# Substitutions in a minibinder against a Thermodesulfobium adhesin-like protein

The target was the surface-adhesin protein E-like domain-containing protein from Thermodesulfobium, possibly a single domain of it.

Target sequence: MEDRWFLGVATEDEDYFIDTRSIQEENGFLEVIIKEVLKTESAKNRELEFIESKINKKVNLDHSLWKWRFNPKNMTYTILSIGYFDSDGKLLLNLKSDESDLHWEEIEPETAAENIFEAVKDVMQNKPERGL

Starting binder sequence: MKDINLKGLTEEQFIKLFRELRELPREEFSELLRRLLRELAKQNKAKFYPVGDILRFVTPKGAIFFIDLKDLPKEQLDKAIEIVEEVFAEQ

Structure prediction before any mutation:
């Protein structure tokens, strides 16, 4: 119940948490929500500069939510959206891909994408079944 | 093309390839810009996360850049060259 957010990737500047309740498999794709938390003021400020330039307003960034779609058949992924949020959960900016014009990236060895993909698969294999 | 191994490109080779994009039609320019940034990230273990018309690039040491595909091609290329220079300076 309390294990919704699984820490899948951690670096000096950022943490990526997997929303274990968001994992879906549909039409051969795996989809998941990833929460990114930036840990240094330098990283936060670079992201804030971009956000504030788009919305023309000073804000504080707490985290972002990324919707990832994986194609396991050819080992690719695409990022469908990024939502940026403040500490009150208010959406500051939402970037979206056009579903009619998706761009797929390869899941490369020793990358964050590979680590996220493997962690999602591990969560799926260990996900408790509902009901007896 | 694929015999000119795209792996292991030098800083000068990346900059030359980005500069050659300047003469291309808009559609072809955007596609090749994505591909070059993707290859740069792959070779250097940087992060390349395109979402719609926004290309987000994070260098190995965490410098964050954004390229908006709706900007003028010159502005996009200037940023791409900055990204190359930062990636190789971090080495």
């Amino acid at each position: 119940m309390e294990d919704r957010w699984f820490l899948g990737v951690a670096t000096e500047d950022e943490d990526y948490f997997i929303d274990t309740r968001s994992i879906q498999e549909e039409n051969g794709f795996l989809e998941v929500i990833i929460k990114e938390v930036l840990k240094t003021e330098s990283a936060k400020n670079r992201e804030l500069e971009f956000i504030e330039s788009k919305i023309n307003k000073k804000v504080n960034l707490d985290h972002s939510l990324w919707k990832w779609r994986f194609n396991p058949k050819n080992m690719t992924y695409t990022i469908l959206s990024i939502g940026y949020f403040d500490s009150d959960g208010k959406l500051l900016l939402n970037l979206k891909s056009d579903e009619s014009d998706l761009h797929w990236e390869e899941i490369e060895p020793e990358t964050a994408a590979e680590n996220i993909f493997e962690a999602v698969k591990d969560v799926m294999q260990n996900k408790p079944e509902r009901g007896l | 093309m694929k015999d000119i191994n795209l792996k292991g490109l030098t800083e000068e080779q990346f900059i030359k390839l980005f500069r050659e994009l300047r003469e291309l039609p808009r559609e072809e320019f955007s596609e090749l810009l994505r591909r070059l940034l993707r290859e740069l990230a792959k070779q250097n273990k940087a992060k390349f996360y395109p979402v719609g018309d926004i290309l987000r690039f994070v260098t190995p040491k965490g410098a964050i850049f954004f390229i908006d595909l709706k900007d003028l091609p010159k502005e996009q290329l200037d940023k791409a060259i900055e990204i190359v220079e930062e990636v190789f300076a971090e080495q």

All structures and changes in binding were computed, with a model's score standing in for laboratory measurement.

## Design 1: p.Arg34Gly

With p.Arg34Gly, in the binder's second helix, the design was inferior to the starting binder by the score. Arg34 had rested against target His103 and hydrogen-bonded to it, whereas glycine kept no lasting contact. Binder Lys42 also lost its salt bridge to target Glu106, and binder Phe48 left target Glu105. Removing the side chain probably loosened this edge of the interface, and the starting binder remained the running best.

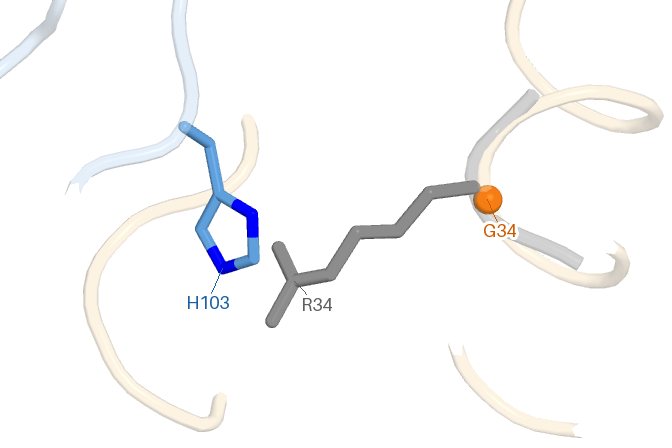
Close-up of p.Arg34Gly and target His103, with the old side chain in gray, the new in orange and target residues in blue. Here and below, any dashes link polar atoms that lie close in one sampled model; the description keeps to bonds found in a majority of the models.

## Design 2: p.Arg56Lys

The second-strand substitution p.Arg56Lys made the binder more likely to bind, by the model, and was carried forward. Arg56 had formed salt bridges with target Glu36 and Glu47 and lain against target Trp66. Lysine kept only the Glu47 bridge, and binder Phe48 lost touch with target Glu105. These losses did not explain the gain, although a slimmer cation may have fitted the site more easily.

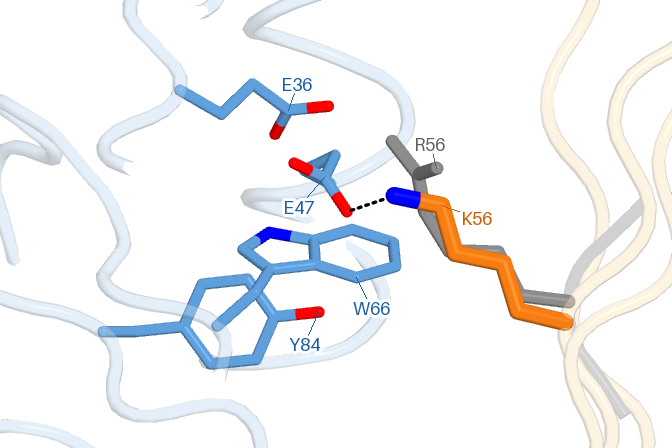
Position 56 with p.Arg56Lys, beside target Glu36, Glu47, Trp66 and Tyr84.

## Design 3: p.Lys56Ala and p.Phe66Lys

Together, p.Lys56Ala and the third-strand substitution p.Phe66Lys were far inferior to the running best by the score, and neither was kept. Binder Lys56 had paired with target Glu47, and binder Phe66 had leaned on target Phe50. The model could not place the variant reliably, so its contacts were unknown. Loss of the charge pair, the aromatic contact or both could have been responsible.

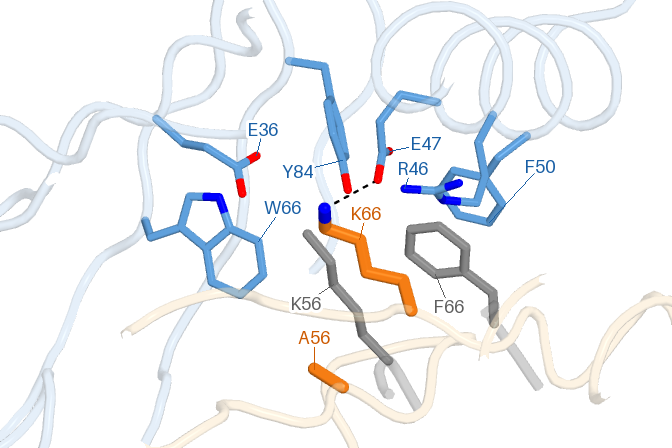
Close-up of p.Lys56Ala and p.Phe66Lys with target Glu36, Arg46, Glu47, Phe50, Trp66 and Tyr84.

## Design 4: p.Lys56Glu and p.Phe66Tyr

By the model, a design carrying p.Lys56Glu and p.Phe66Tyr was much less likely to bind than the running best, which stood. Again no dependable binding arrangement emerged. Tyrosine preserved the ring that had met target Phe50, but glutamate replaced the partner of target Glu47 with a like charge. Repulsion was a plausible cause, although the added hydroxyl was not tested separately.

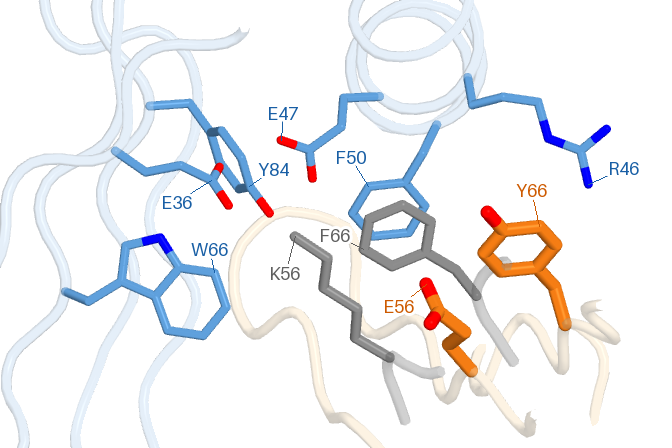
The p.Lys56Glu and p.Phe66Tyr variant laid onto the earlier design's pose, with target Glu36, Arg46, Glu47, Phe50, Trp66 and Tyr84.

## Design 5: p.Arg22Glu and p.Ala63Glu

Combining p.Arg22Glu in the first helix with p.Ala63Glu in the third strand gave a superior design by the score, which became the running best. Position 22 had no persistent target contact before or after. Ala63 had none either, but Glu63 formed a salt bridge with target Arg46, and neighbouring binder Ile64 gained contact with target Ala43. The new charge pair offered the simplest explanation, though neither substitution was isolated.

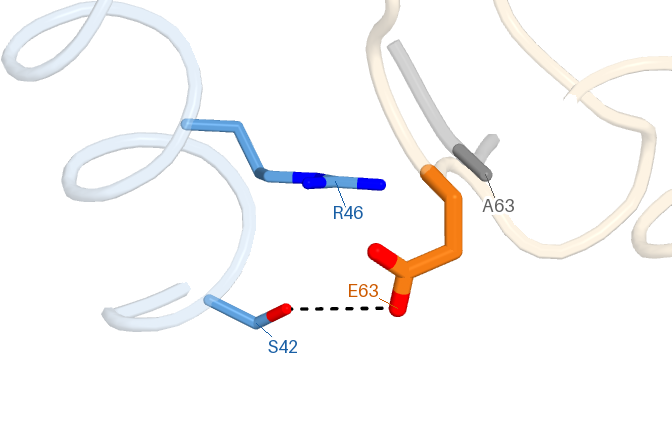
Close-up of p.Ala63Glu with target Ser42 and Arg46.

## Design 6: p.Phe65Tyr

The score rated p.Phe65Tyr, in the third strand, about level with the running best, and it was not adopted. Phe65 had only grazed target Arg46, and tyrosine held no stable contact. The extra hydroxyl apparently found nothing useful at this marginal position.

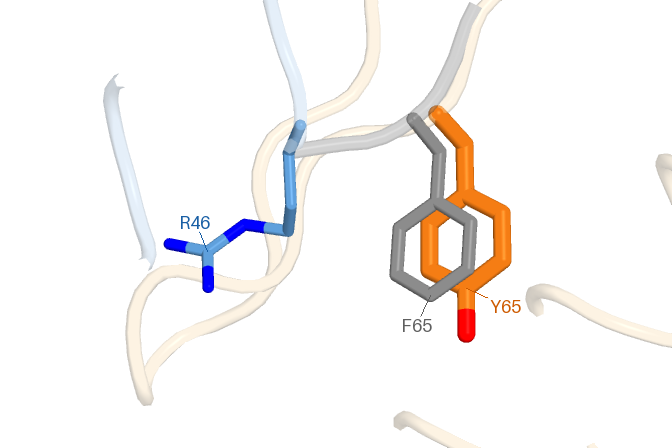
Position 65 with p.Phe65Tyr, near target Arg46.

## Design 7: p.Tyr49Ile

Introducing p.Tyr49Ile into the first strand left the binder much less likely to bind, by the model, so the running best was unchanged. Tyr49 had lain against target Trp66 and Trp68, while isoleucine reached only Trp66. Binder Arg38 also stopped resting on target Glu105. A short, branched side chain, though hydrophobic, probably could not span both tryptophans as a flat ring did.

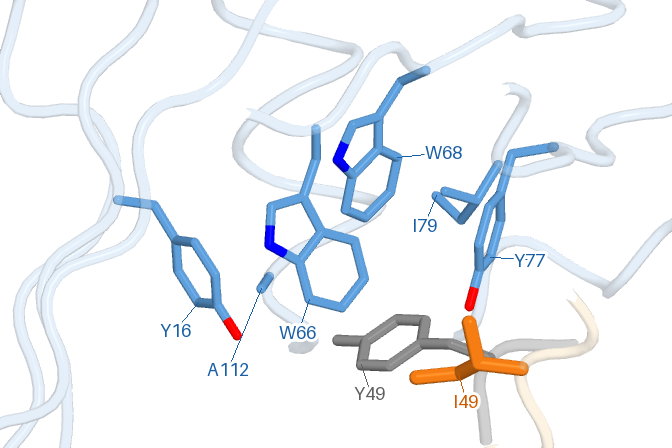
Close-up of p.Tyr49Ile with target Tyr16, Trp66, Trp68, Tyr77, Ile79 and Ala112.

## Design 8: p.Gly52Tyr

The design with p.Gly52Tyr, in the loop between the first two strands, was markedly inferior by the score and was discarded. The backbone of Gly52 had hydrogen-bonded to target Ser97, and the variant yielded no trustworthy placement. Glycine permits close approach and unusual backbone angles, either of which a bulky ring may have prevented.

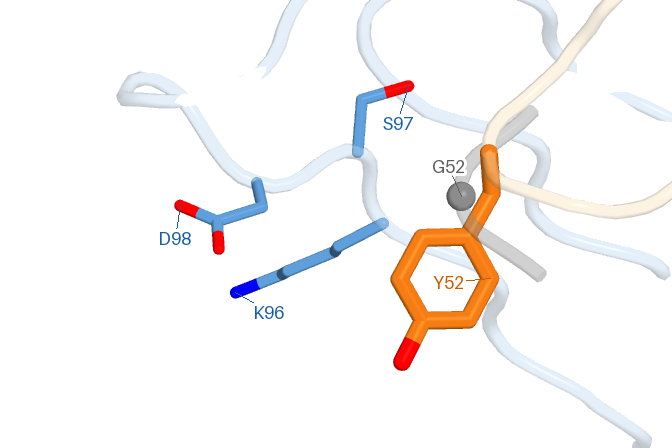
The p.Gly52Tyr site with target Lys96, Ser97 and Asp98.

## Design 9: p.Phe66Asn

On its own, p.Phe66Asn was superior to the running best by the score and was carried forward. Binder Phe66 had been lying against target Glu47 and Phe50. Asparagine kept the Phe50 contact and hydrogen-bonded to Glu47, suggesting that a small amide suited this partly charged surface better than a ring.

Binder Lys56 gave up a bridge to target Glu36, which had reappeared in the running best, but gained contact with target Ile82 and a hydrogen bond to target Tyr84. Binder Tyr49 also reached target Ile79, so some benefit may have come from the strands settling differently.

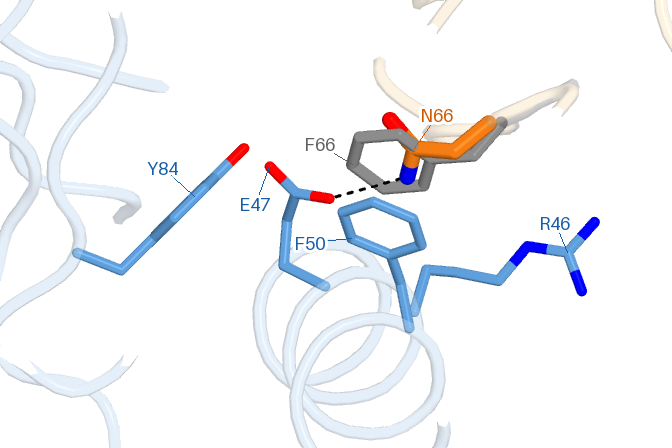
Close-up of p.Phe66Asn with target Arg46, Glu47, Phe50 and Tyr84.

## Design 10: p.Tyr49Phe

By the model, p.Tyr49Phe was about as likely to bind as the running best, which was retained. Both rings contacted target Trp66, Trp68, Tyr77 and Ile79, and binder Lys47 added a hydrogen bond to target Tyr16 without evident benefit. Together with the isoleucine result, this implied that the ring mattered and the hydroxyl was dispensable.

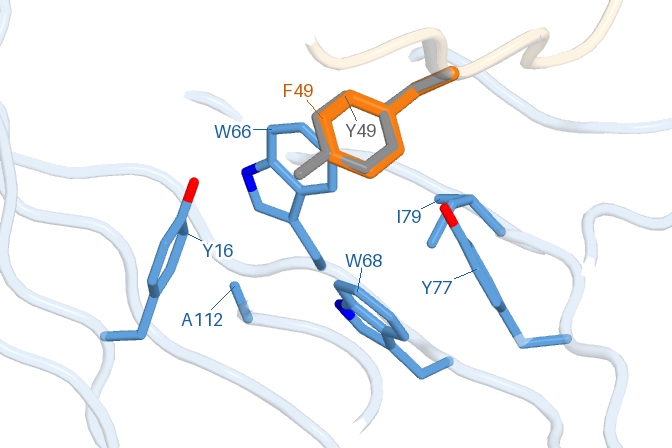
Position 49 with p.Tyr49Phe, among target Tyr16, Trp66, Trp68, Tyr77, Ile79 and Ala112.

## Design 11: p.Lys42Tyr and p.Asp68Glu

Pairing p.Lys42Tyr in the second helix with p.Asp68Glu in the third strand proved inferior by the score, and both were dropped. Binder Lys42 had formed a salt bridge with target Glu108, which tyrosine merely touched. Binder Glu68 preserved the aspartate's bridge to target Lys54 and added contact with target Phe50, while binder Lys47 met target Ala112. The lost charge pair may have outweighed these additions, but the two effects could not be separated.

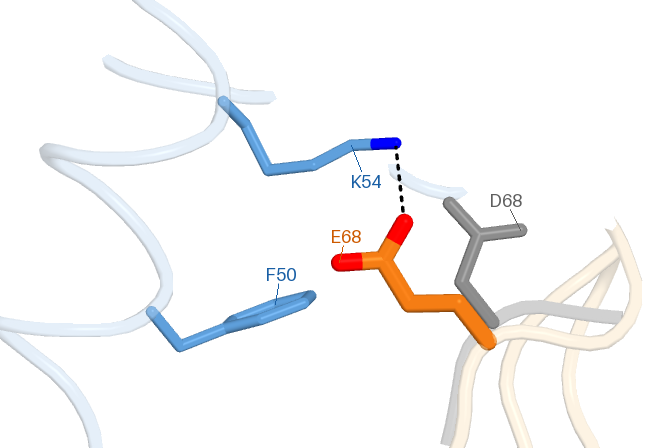
Close-up of p.Asp68Glu with target Phe50 and Lys54.

## Design 12: p.Lys56Arg and p.Gln76Ile

The reversion p.Lys56Arg, made with p.Gln76Ile in the third helix, was far less likely to bind, by the model, and did not replace the running best. Arginine kept the contacts with target Glu47 and Trp66 and bridged to target Glu36, but lost those with target Ile82 and Tyr84. Binder Pro50 also left target His103. The result agreed with the earlier preference for lysine, although position 76, which made no lasting target contact in either form, could have contributed through the fold.

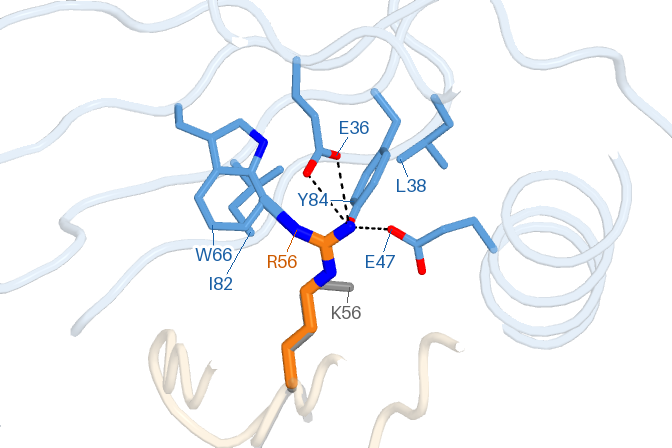
The p.Lys56Arg site with target Glu36, Leu38, Glu47, Trp66, Ile82 and Tyr84.

## Design 13: p.Phe48Tyr

With p.Phe48Tyr in the first strand, the score was essentially unchanged, and the running best stayed. Either ring rested against target Glu105. Binder Tyr49, Pro50 and Lys56 lost contact with target Ile79, His103 and Ile82, respectively, suggesting that these contacts could shift at little cost.

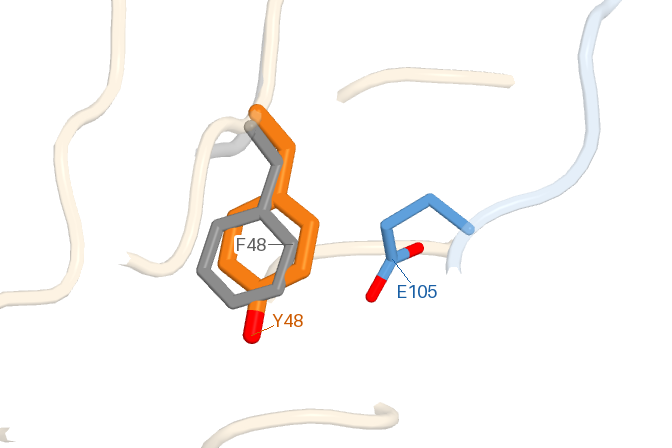
Close-up of p.Phe48Tyr with target Glu105.

## Design 14: p.Val51Tyr

The first-strand substitution p.Val51Tyr was greatly inferior to the running best by the score and was not kept. Val51 had nestled among target Ile79, Ser81, Ile82, Leu95 and Lys96. Tyrosine still touched the isoleucines and leucine but lost Ser81 and Lys96. The ring was probably too large for a hollow that valine filled closely.

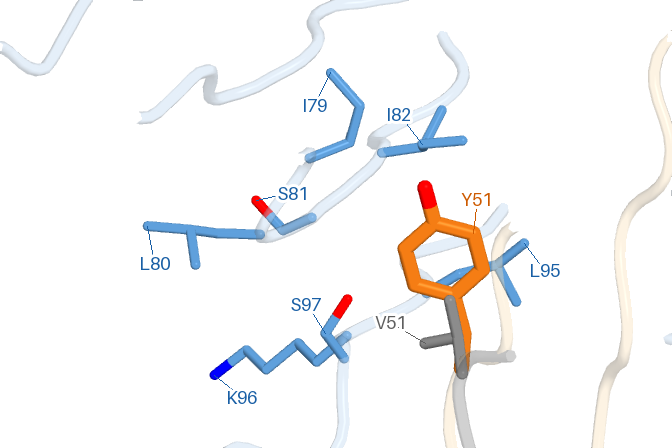
Close-up of p.Val51Tyr, with the old binder laid onto the new pose, showing target Ile79, Leu80, Ser81, Ile82, Leu95, Lys96 and Ser97.

## Design 15: p.Pro50Ser

After p.Pro50Ser, also in the first strand, the binder was neither clearly more nor less likely to bind, by the model, and the running best stood. Proline had sat against target His103 and Glu105, whereas serine only brushed target Ile79, Ser97 and His103. Binder Lys56 lost contact with target Ile82. The proline ring thus seemed inessential, at least when replaced by a small residue.

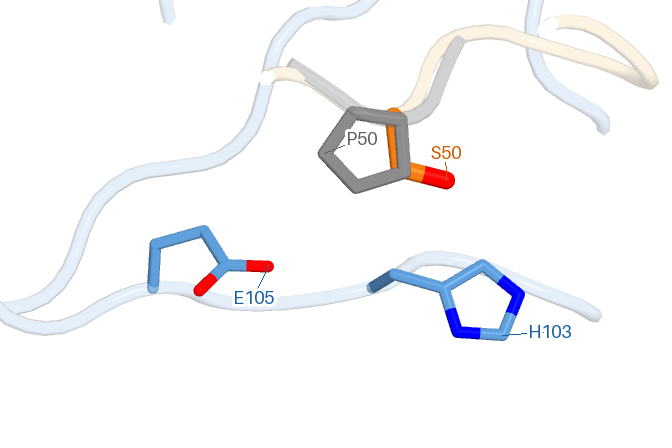
Position 50 with p.Pro50Ser, beside target His103 and Glu105.

## Design 16: p.Pro50Gln and p.Asn66Phe

A design combining p.Pro50Gln with the reversion p.Asn66Phe was inferior by the score and was set aside. Glutamine touched target His103 but not Glu105. Phenylalanine lay against target Glu47 and Phe50 without asparagine's hydrogen bond. Binder Lys56 regained its bridge to target Glu36, but binder Arg34 stopped resting on target His103, and binder Tyr49 lost target Tyr77 and Ile79. Undoing the earlier gain at position 66 was a likely contributor, though glutamine may have shared the cost.

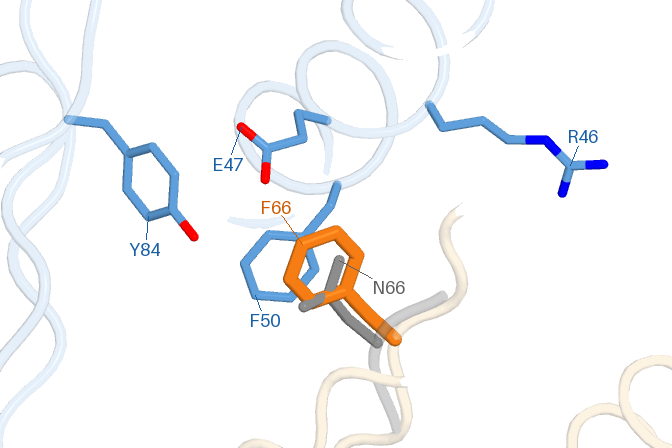
Close-up of p.Asn66Phe with target Arg46, Glu47, Phe50 and Tyr84.

## The resulting binder

Design 9 was the best overall, carrying p.Arg22Glu, p.Arg56Lys, p.Ala63Glu and p.Phe66Asn. It was far superior to the starting binder by the score, and its interface was predicted with confidence.

Final binder sequence: MKDINLKGLTEEQFIKLFRELEELPREEFSELLRRLLRELAKQNKAKFYPVGDILKFVTPKGEIFNIDLKDLPKEQLDKAIEIVEEVFAEQ

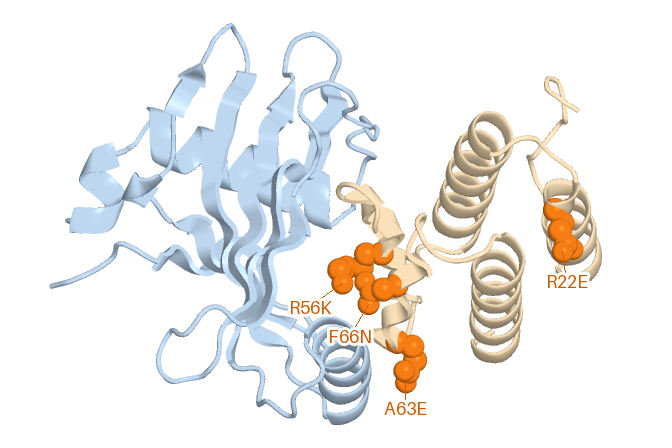
The final complex, with the target in pale blue, the binder in pale orange and side chains that differ from the start as orange spheres.

## What the predictions favored

The predictions favored a close fit along the binder's first strand and the following loop: an aromatic ring at position 49 across target Trp66 and Trp68, compact valine at 51 against target Ile79, Ile82 and Leu95, and glycine at 52 beside target Ser97.

Around these, they favored complementary polar groups. Binder position 56 did best with lysine facing target Glu47 and Tyr84, and position 66 with asparagine against target Glu47 and Phe50. Arg34 was worth keeping beside target His103. Evidence from paired substitutions also supported binder Glu63 opposite target Arg46 and binder Lys42 opposite target Glu108.

Tyrosine at 48 or 65, phenylalanine at 49 and serine at 50 were tolerated without gain. The changes to avoid, by the model, were bulky rings at 51 or 52, loss of the ring at 49, glycine at 34 and, probably, removal or reversal of the positive charge at 56.